# Reading a minibinder's interface with an NTF2 family protein

A tryptophan, the bulkiest of the amino acids, sits on a strand at the site explored here, in company with small alanines, serines and threonines. The target is a nuclear transport factor 2 (NTF2) family protein from Halobacteria, possibly a single domain of it, and the binder is a helical miniprotein of 65 residues.

Target sequence: MATLQAATTSNGVTVIDVQAVRELCESYCFGTLDWEVDDNDRLSIWGYDAFEVYGRRENGLPDYEAGQRTHEFLRALATYVEEDDELDIQTAGFTKCRFPVLASRYVVRHGDVLRADLRTLEPIED

Starting binder: SMSFLELVEKVRAAKDDDEAAELVKQYAEEHGQKNPRPPFLDVLAEAVKNNPVELLEKFFKLVLQ

Predicted complex (target, then binder):
Amino acid sequence: MATLQAATTSNGVTVIDVQAVRELCESYCFGTLDWEVDDNDRLSIWGYDAFEVYGRRENGLPDYEAGQRTHEFLRALATYVEEDDELDIQTAGFTKCRFPVLASRYVVRHGDVLRADLRTLEPIED
Amino acid sequence: SMSFLELVEKVRAAKDDDEAAELVKQYAEEHGQKNPRPPFLDVLAEAVKNNPVELLEKFFKLVLQ
Repeated sequence: MATLQAATTSNGVTVIDVQAVRELCESYCFGTLDWEVDDNDRLSIWGYDAFEVYGRRENGLPDYEAGQRTHEFLRALATYVEEDDELDIQTAGFTKCRFPVLASRYVVRHGDVLRADLRTLEPIED
Repeated sequence: SMSFLELVEKVRAAKDDDEAAELVKQYAEEHGQKNPRPPFLDVLAEAVKNNPVELLEKFFKLVLQ
């Protein structure tokens, strides 16, 4: 009966090294989420899913059994974010039974990653 | 600018999903979101159609920053 429907959006963040960012993003699996680096060197991430990043299996599919690598990806990405900019990633989700079940936000700054769920913004932990 | 109650009323009265998503987009951009993508707007619009206003207000404050 309860089915999670979630979606993720971000702004476009200016990145320092477009090729490195493309290689970084290509080395992970984003499930059904899409990413792009546009003609102005801005990275965006979005889609019909929660923001969850995984490694790749040998067959190229997401390695769900190894668990999420979301924080690993974000820490690596933070080194490429322009010093005067930030990537703001937000996820919202509800069940069909009308209960809000997911609200999360990541903010990626140059060299720093912060996370909030429901009420606070905090630096992520190792 | 549009109040949250106005957003709810207009989304619930929207003629189709595209109008609903556009209303949510306008509200979200007024509240600091930069170019929110359609999947996010679709989920928020669906939430507005299916939840009490009081729950929606708390949820939107948490999601839109």

All structures and outcomes here are computed predictions, and real binding may differ. Each mutant is built on and compared with the best design so far, called the baseline. Mutations always refer to the binder. The model cannot place the starting binder on the target with confidence, so its contacts are unknown.

## Mutant 1: N51I and L62K

Binder N51, in a loop, becomes a greasy isoleucine, while L62 in helix 4 takes on a positive charge. Predicted affinity falls. The mutant has no reliable placement either, so contacts cannot explain why.

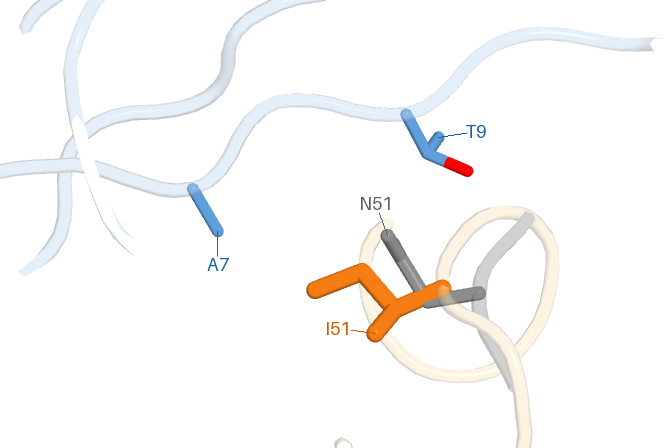
N51I near target A7 and T9, with the old side chain gray, the new one orange and the target blue. Throughout, dashed lines are the polar contacts of just the one model drawn; the discussion ignores those that don't recur across predictions.

## Mutant 2: F59Y and L64I

Both mutations are conservative and lie in helix 4, adding a hydroxyl at 59 and moving a branch point at 64. The calculation disfavors the pair, and the binding mode stays unresolved.

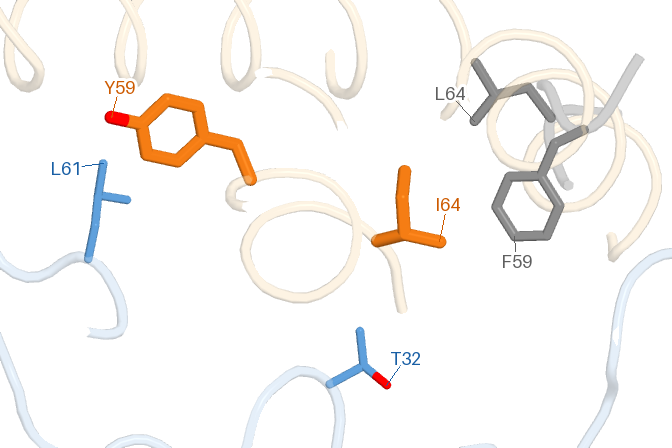
F59Y and L64I, with target T32 and L61.

## Mutant 3: K34Q and L64Y

Loop residue K34 loses its charge, and L64 becomes aromatic. Predicted affinity drops, with no trustworthy interface to inspect.

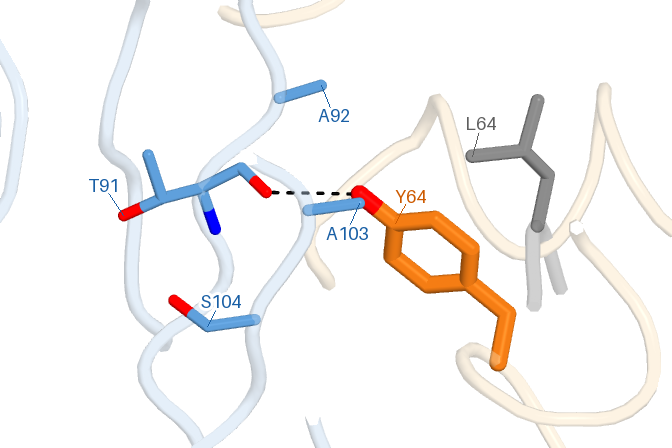
L64Y, with target T91, A92, A103 and S104.

## Mutant 4: K34H and D42L

Histidine replaces the loop lysine, and leucine replaces an aspartate in helix 3. Predicted affinity is essentially unchanged. The placement is still uncertain, and the starting design remains the baseline.

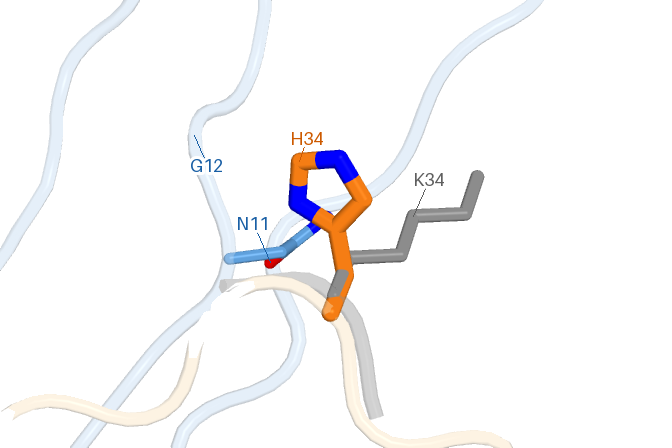
K34H, with target N11 and G12.

## Mutant 5: R37S and L62I

The long, charged R37 in the loop shrinks to serine, and L62 becomes its isomer. This combination is disfavored by the calculation, which again settles on no clear arrangement.

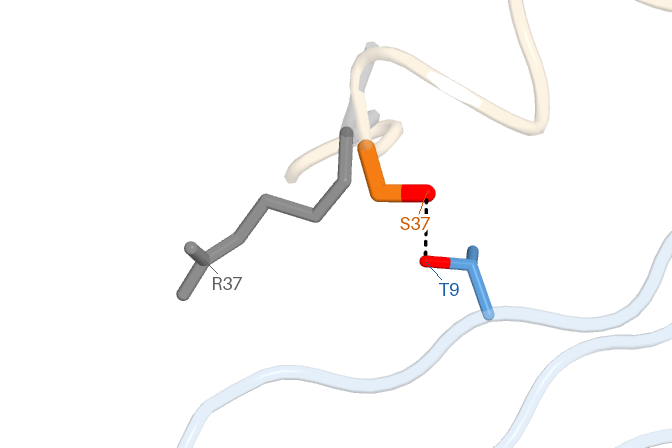
R37S, with target T9.

## Mutant 6: R37S and N51D

The same serine is paired with an acid at 51. Predicted affinity falls here too. The shared R37S is a suspect, but it never appears alone and neither complex is well defined.

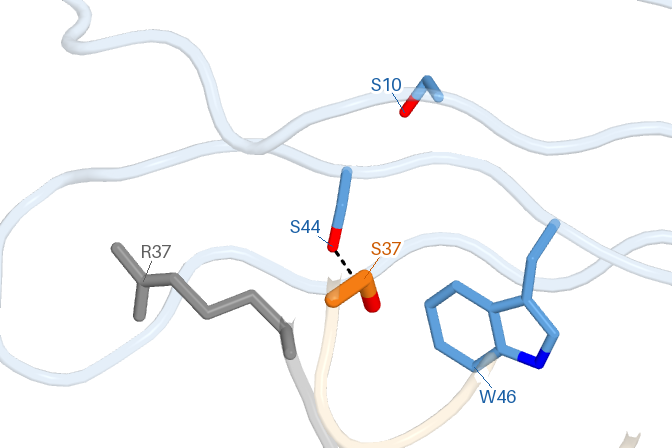
R37S, with target S10, S44 and W46.

## Mutant 7: L55R and V63S

Two hydrophobic residues of helix 4 turn polar. The calculation prefers the baseline. Losing nonpolar surface could hurt folding or docking, though the structure is too uncertain to say.

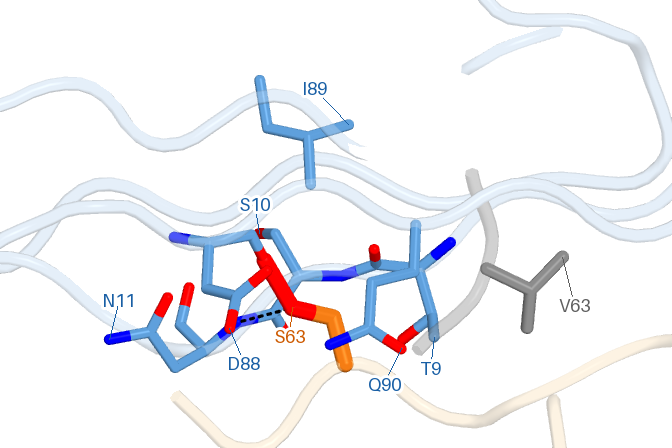
V63S, with target T9, D88, I89 and Q90.

## Mutant 8: N35L and L62F

Loop residue N35 becomes leucine, and L62 gains an aromatic ring. Down goes predicted affinity, and no dependable contacts emerge to account for it.

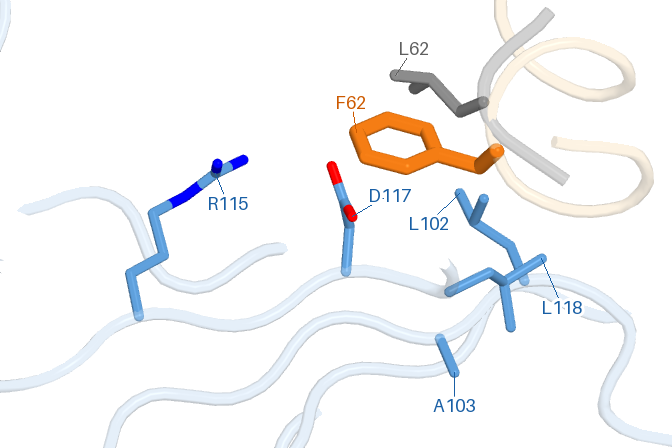
L62F, with target L102, A103, D117 and L118.

## Mutant 9: N50E and N51P

An acid goes in at the end of helix 3, followed by a rigid proline in the loop. The pair is disfavored by the calculation, and the binder's position remains in doubt.

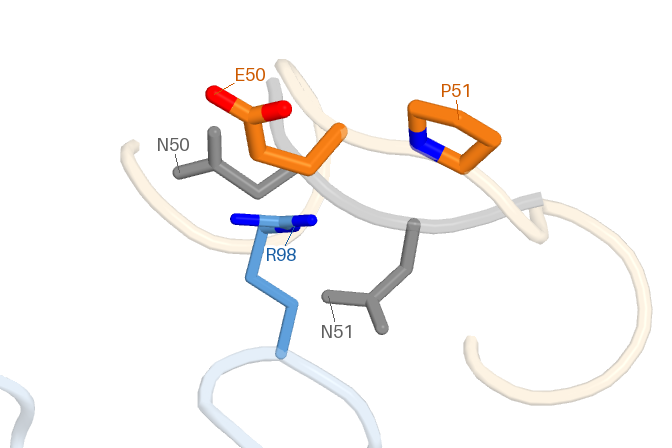
N50E and N51P, with target R98.

## Mutant 10: N51I and L55M

Isoleucine returns at 51, this time with a flexible methionine in helix 4. Predicted affinity rises, and both mutations enter the baseline.

There is now an interface to read. Binder I51 rests against target F94, R98 and P100, while M55 only grazes target P100 and P123. Isoleucine plausibly suits those rings better than a polar asparagine does. Yet N51I was also in the disfavored mutant 1, so its partner mutation matters, and it cannot take sole credit.

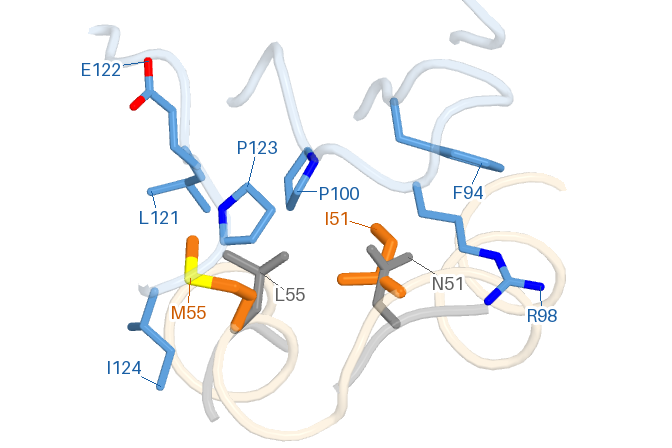
N51I and L55M, with target F94, R98, P100 and P123.

## Mutant 11: F59L and L62F

Phenylalanine and leucine trade places in helix 4. In the baseline, F59 lies against target P100, and L62 just brushes target A103 and L121. Predicted affinity rises sharply, and the swap is carried forward.

Binder L59 now meets target V101, and F62 spreads across target A103, S104, R105, A116, D117 and L118. Small alanines probably leave room for a broad ring to lie close to the strands.

Contacts shift elsewhere too. Binder P52 reaches target F99, and V63 gains a backbone hydrogen bond to target Q90. Meanwhile N50 loses its backbone bond to target R98, and I51 leaves target R98 and P100. Since L62F was also in the disfavored mutant 8, the ring may need the right surroundings to pay off.

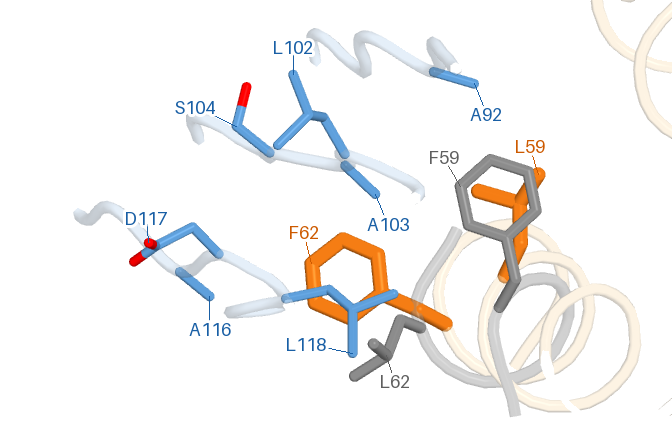
F59L and L62F, with target A92, A103, A116 and L118.

## Mutant 12: V43S and F62Q

Binder V43 in helix 3 contacts target A6, A7 and F94, and F62 covers the patch around target A103 and A116. Both become polar. Predicted affinity plunges, and the model can no longer dock the binder convincingly. Stripping hydrophobic contact from both helices is the likely cause, though their shares cannot be separated.

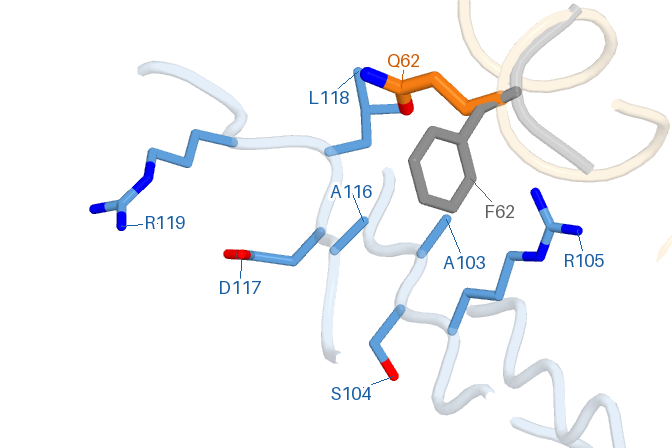
F62Q overlaid on the baseline pose, with target A103, R105, A116 and L118.

## Mutant 13: P36M and K58L

Loop residue P36, which skims target T9, becomes methionine. K58 in helix 4, at the fringe of target L118, becomes leucine. The calculation favors this mutant, making it the new baseline.

The new side chains touch the same residues just as lightly, and the gains appear elsewhere. Binder N35 makes a backbone hydrogen bond to target T9 and leans on target N11, while F40 picks up target A7. Removing proline may let the loop settle against the strand, although K58L could also contribute.

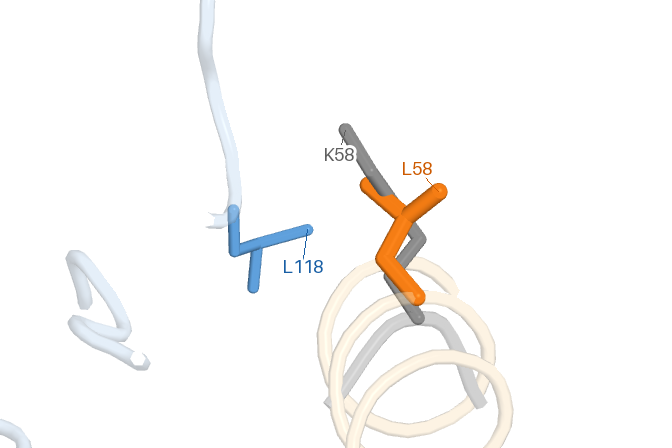
K58L, with target L118.

## Mutant 14: F40L and L58M

Binder F40 in helix 3 bridges target strands, touching A7, T8 and T9 on one and Q90, T91 and A92 on another. It becomes leucine, and the peripheral L58 becomes methionine. Predicted affinity falls steeply.

L40 keeps only target A7, T9 and A92, while M58 still just grazes target L118. Also gone are the backbone hydrogen bonds from binder R37 to target T9 and from V63 to target Q90, along with P39's contact with target W46. Leucine is probably too small to fill the ring's place, which would make F40L the likelier culprit.

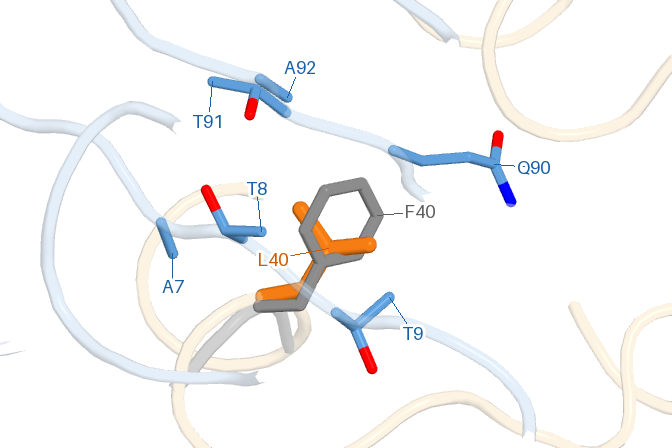
F40L, with target A7, T8, T9, Q90, T91 and A92.

## Mutant 15: P39F and N50E

In helix 3, P39 nestles against target W46, G47 and Y48, and N50 touches target F94 and K96. One becomes a large aromatic, the other an acid. The calculation strongly disfavors the result, and the placement becomes unreliable.

Phenylalanine may not fit where compact proline sits, and proline also suits the start of a helix. But N50E appeared in the disfavored mutant 9 as well, so either mutation could be responsible.

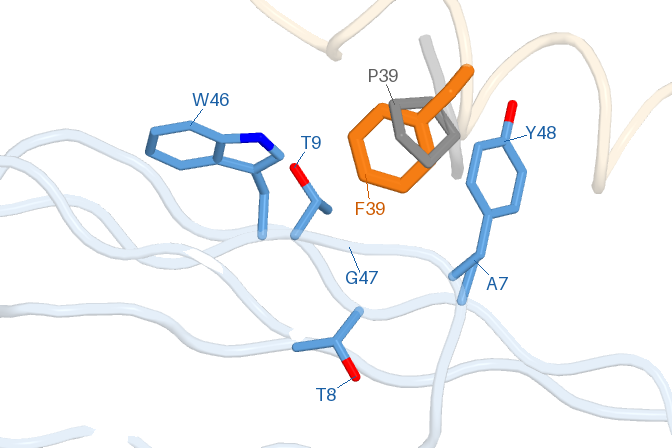
P39F, with target W46, G47 and Y48.

## Mutant 16: E46D and F62Q

Binder E46 in helix 3, which lies along target F94, is shortened by one carbon. F62, on its patch around target A103, again becomes glutamine. The loss in predicted affinity is large.

D46 still reaches target F94, but Q62 retains only target L118. Both mutants carrying F62Q fare badly, which suggests that a flexible amide cannot replace the ring's broad contact.

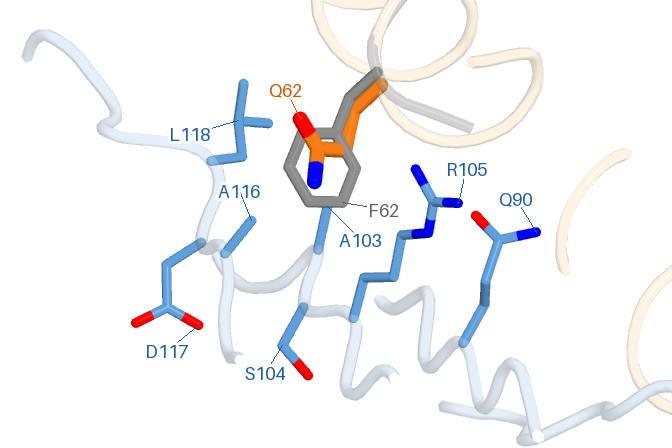
F62Q, with target A103, R105, A116 and L118.

## Mutant 17: R37E and E46Q

Binder R37 forms a salt bridge with target E36, a hydrogen bond to target S44 and a backbone bond to target T9, and it rests on target W46. Its charge is reversed, while E46, beside target F94, is neutralized. Predicted affinity falls.

E37 keeps the backbone bond and the tryptophan contact but loses the salt bridge and the bond to target S44. Q46 stays on target F94, and binder V43 gains target Y48. Putting an acid near target E36 is the most plausible cost.

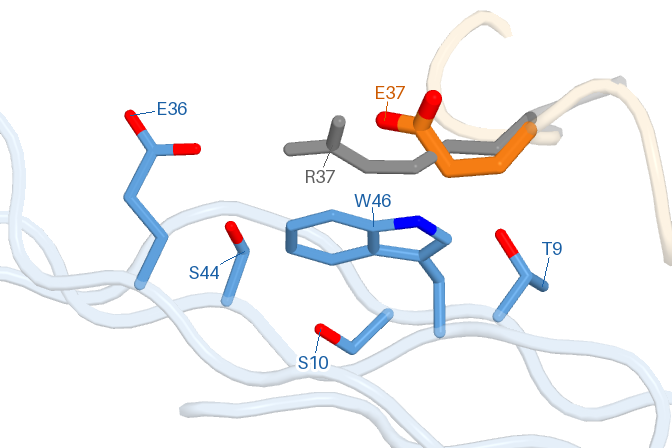
R37E, with target T9, E36, S44 and W46.

## What this target wants

The best design is mutant 13, carrying P36M, N51I, L55M, K58L, F59L and L62F. Its predicted affinity is far above that of the start, and its modelled interface is confident.

Final binder: SMSFLELVEKVRAAKDDDEAAELVKQYAEEHGQKNMRPPFLDVLAEAVKNIPVEMLELLFKFVLQ

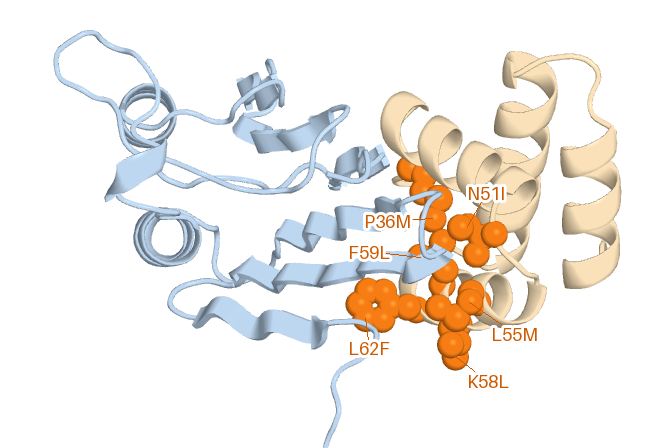
The final complex, with the target pale blue, the binder pale orange and the mutated side chains as orange spheres.

The predictions favor aromatic rings over the small residues of the target's strands: binder F40 across target A7, T9 and A92, and F62 across target A103 and A116. Smaller hydrophobic side chains fill in around them, with binder V43, A47 and I51 on target F94, I51 and P52 on target F99, and L59 on target V101.

Around target W46, the calculation favors a compact P39 and a positive R37 that reaches target E36 and S44. Hydrogen bonds complete the modelled interface, from the backbones of binder N35 and R37 to target T9, from the backbone of V63 to target Q90, and from D42 to target Y48.

The predictions argue against shrinking F40, making 62 polar or putting an acid at 37, and more tentatively against bulk at 39, an acid at 50 or serine at 43. Every mutation was tried as part of a pair, so these preferences remain inferences.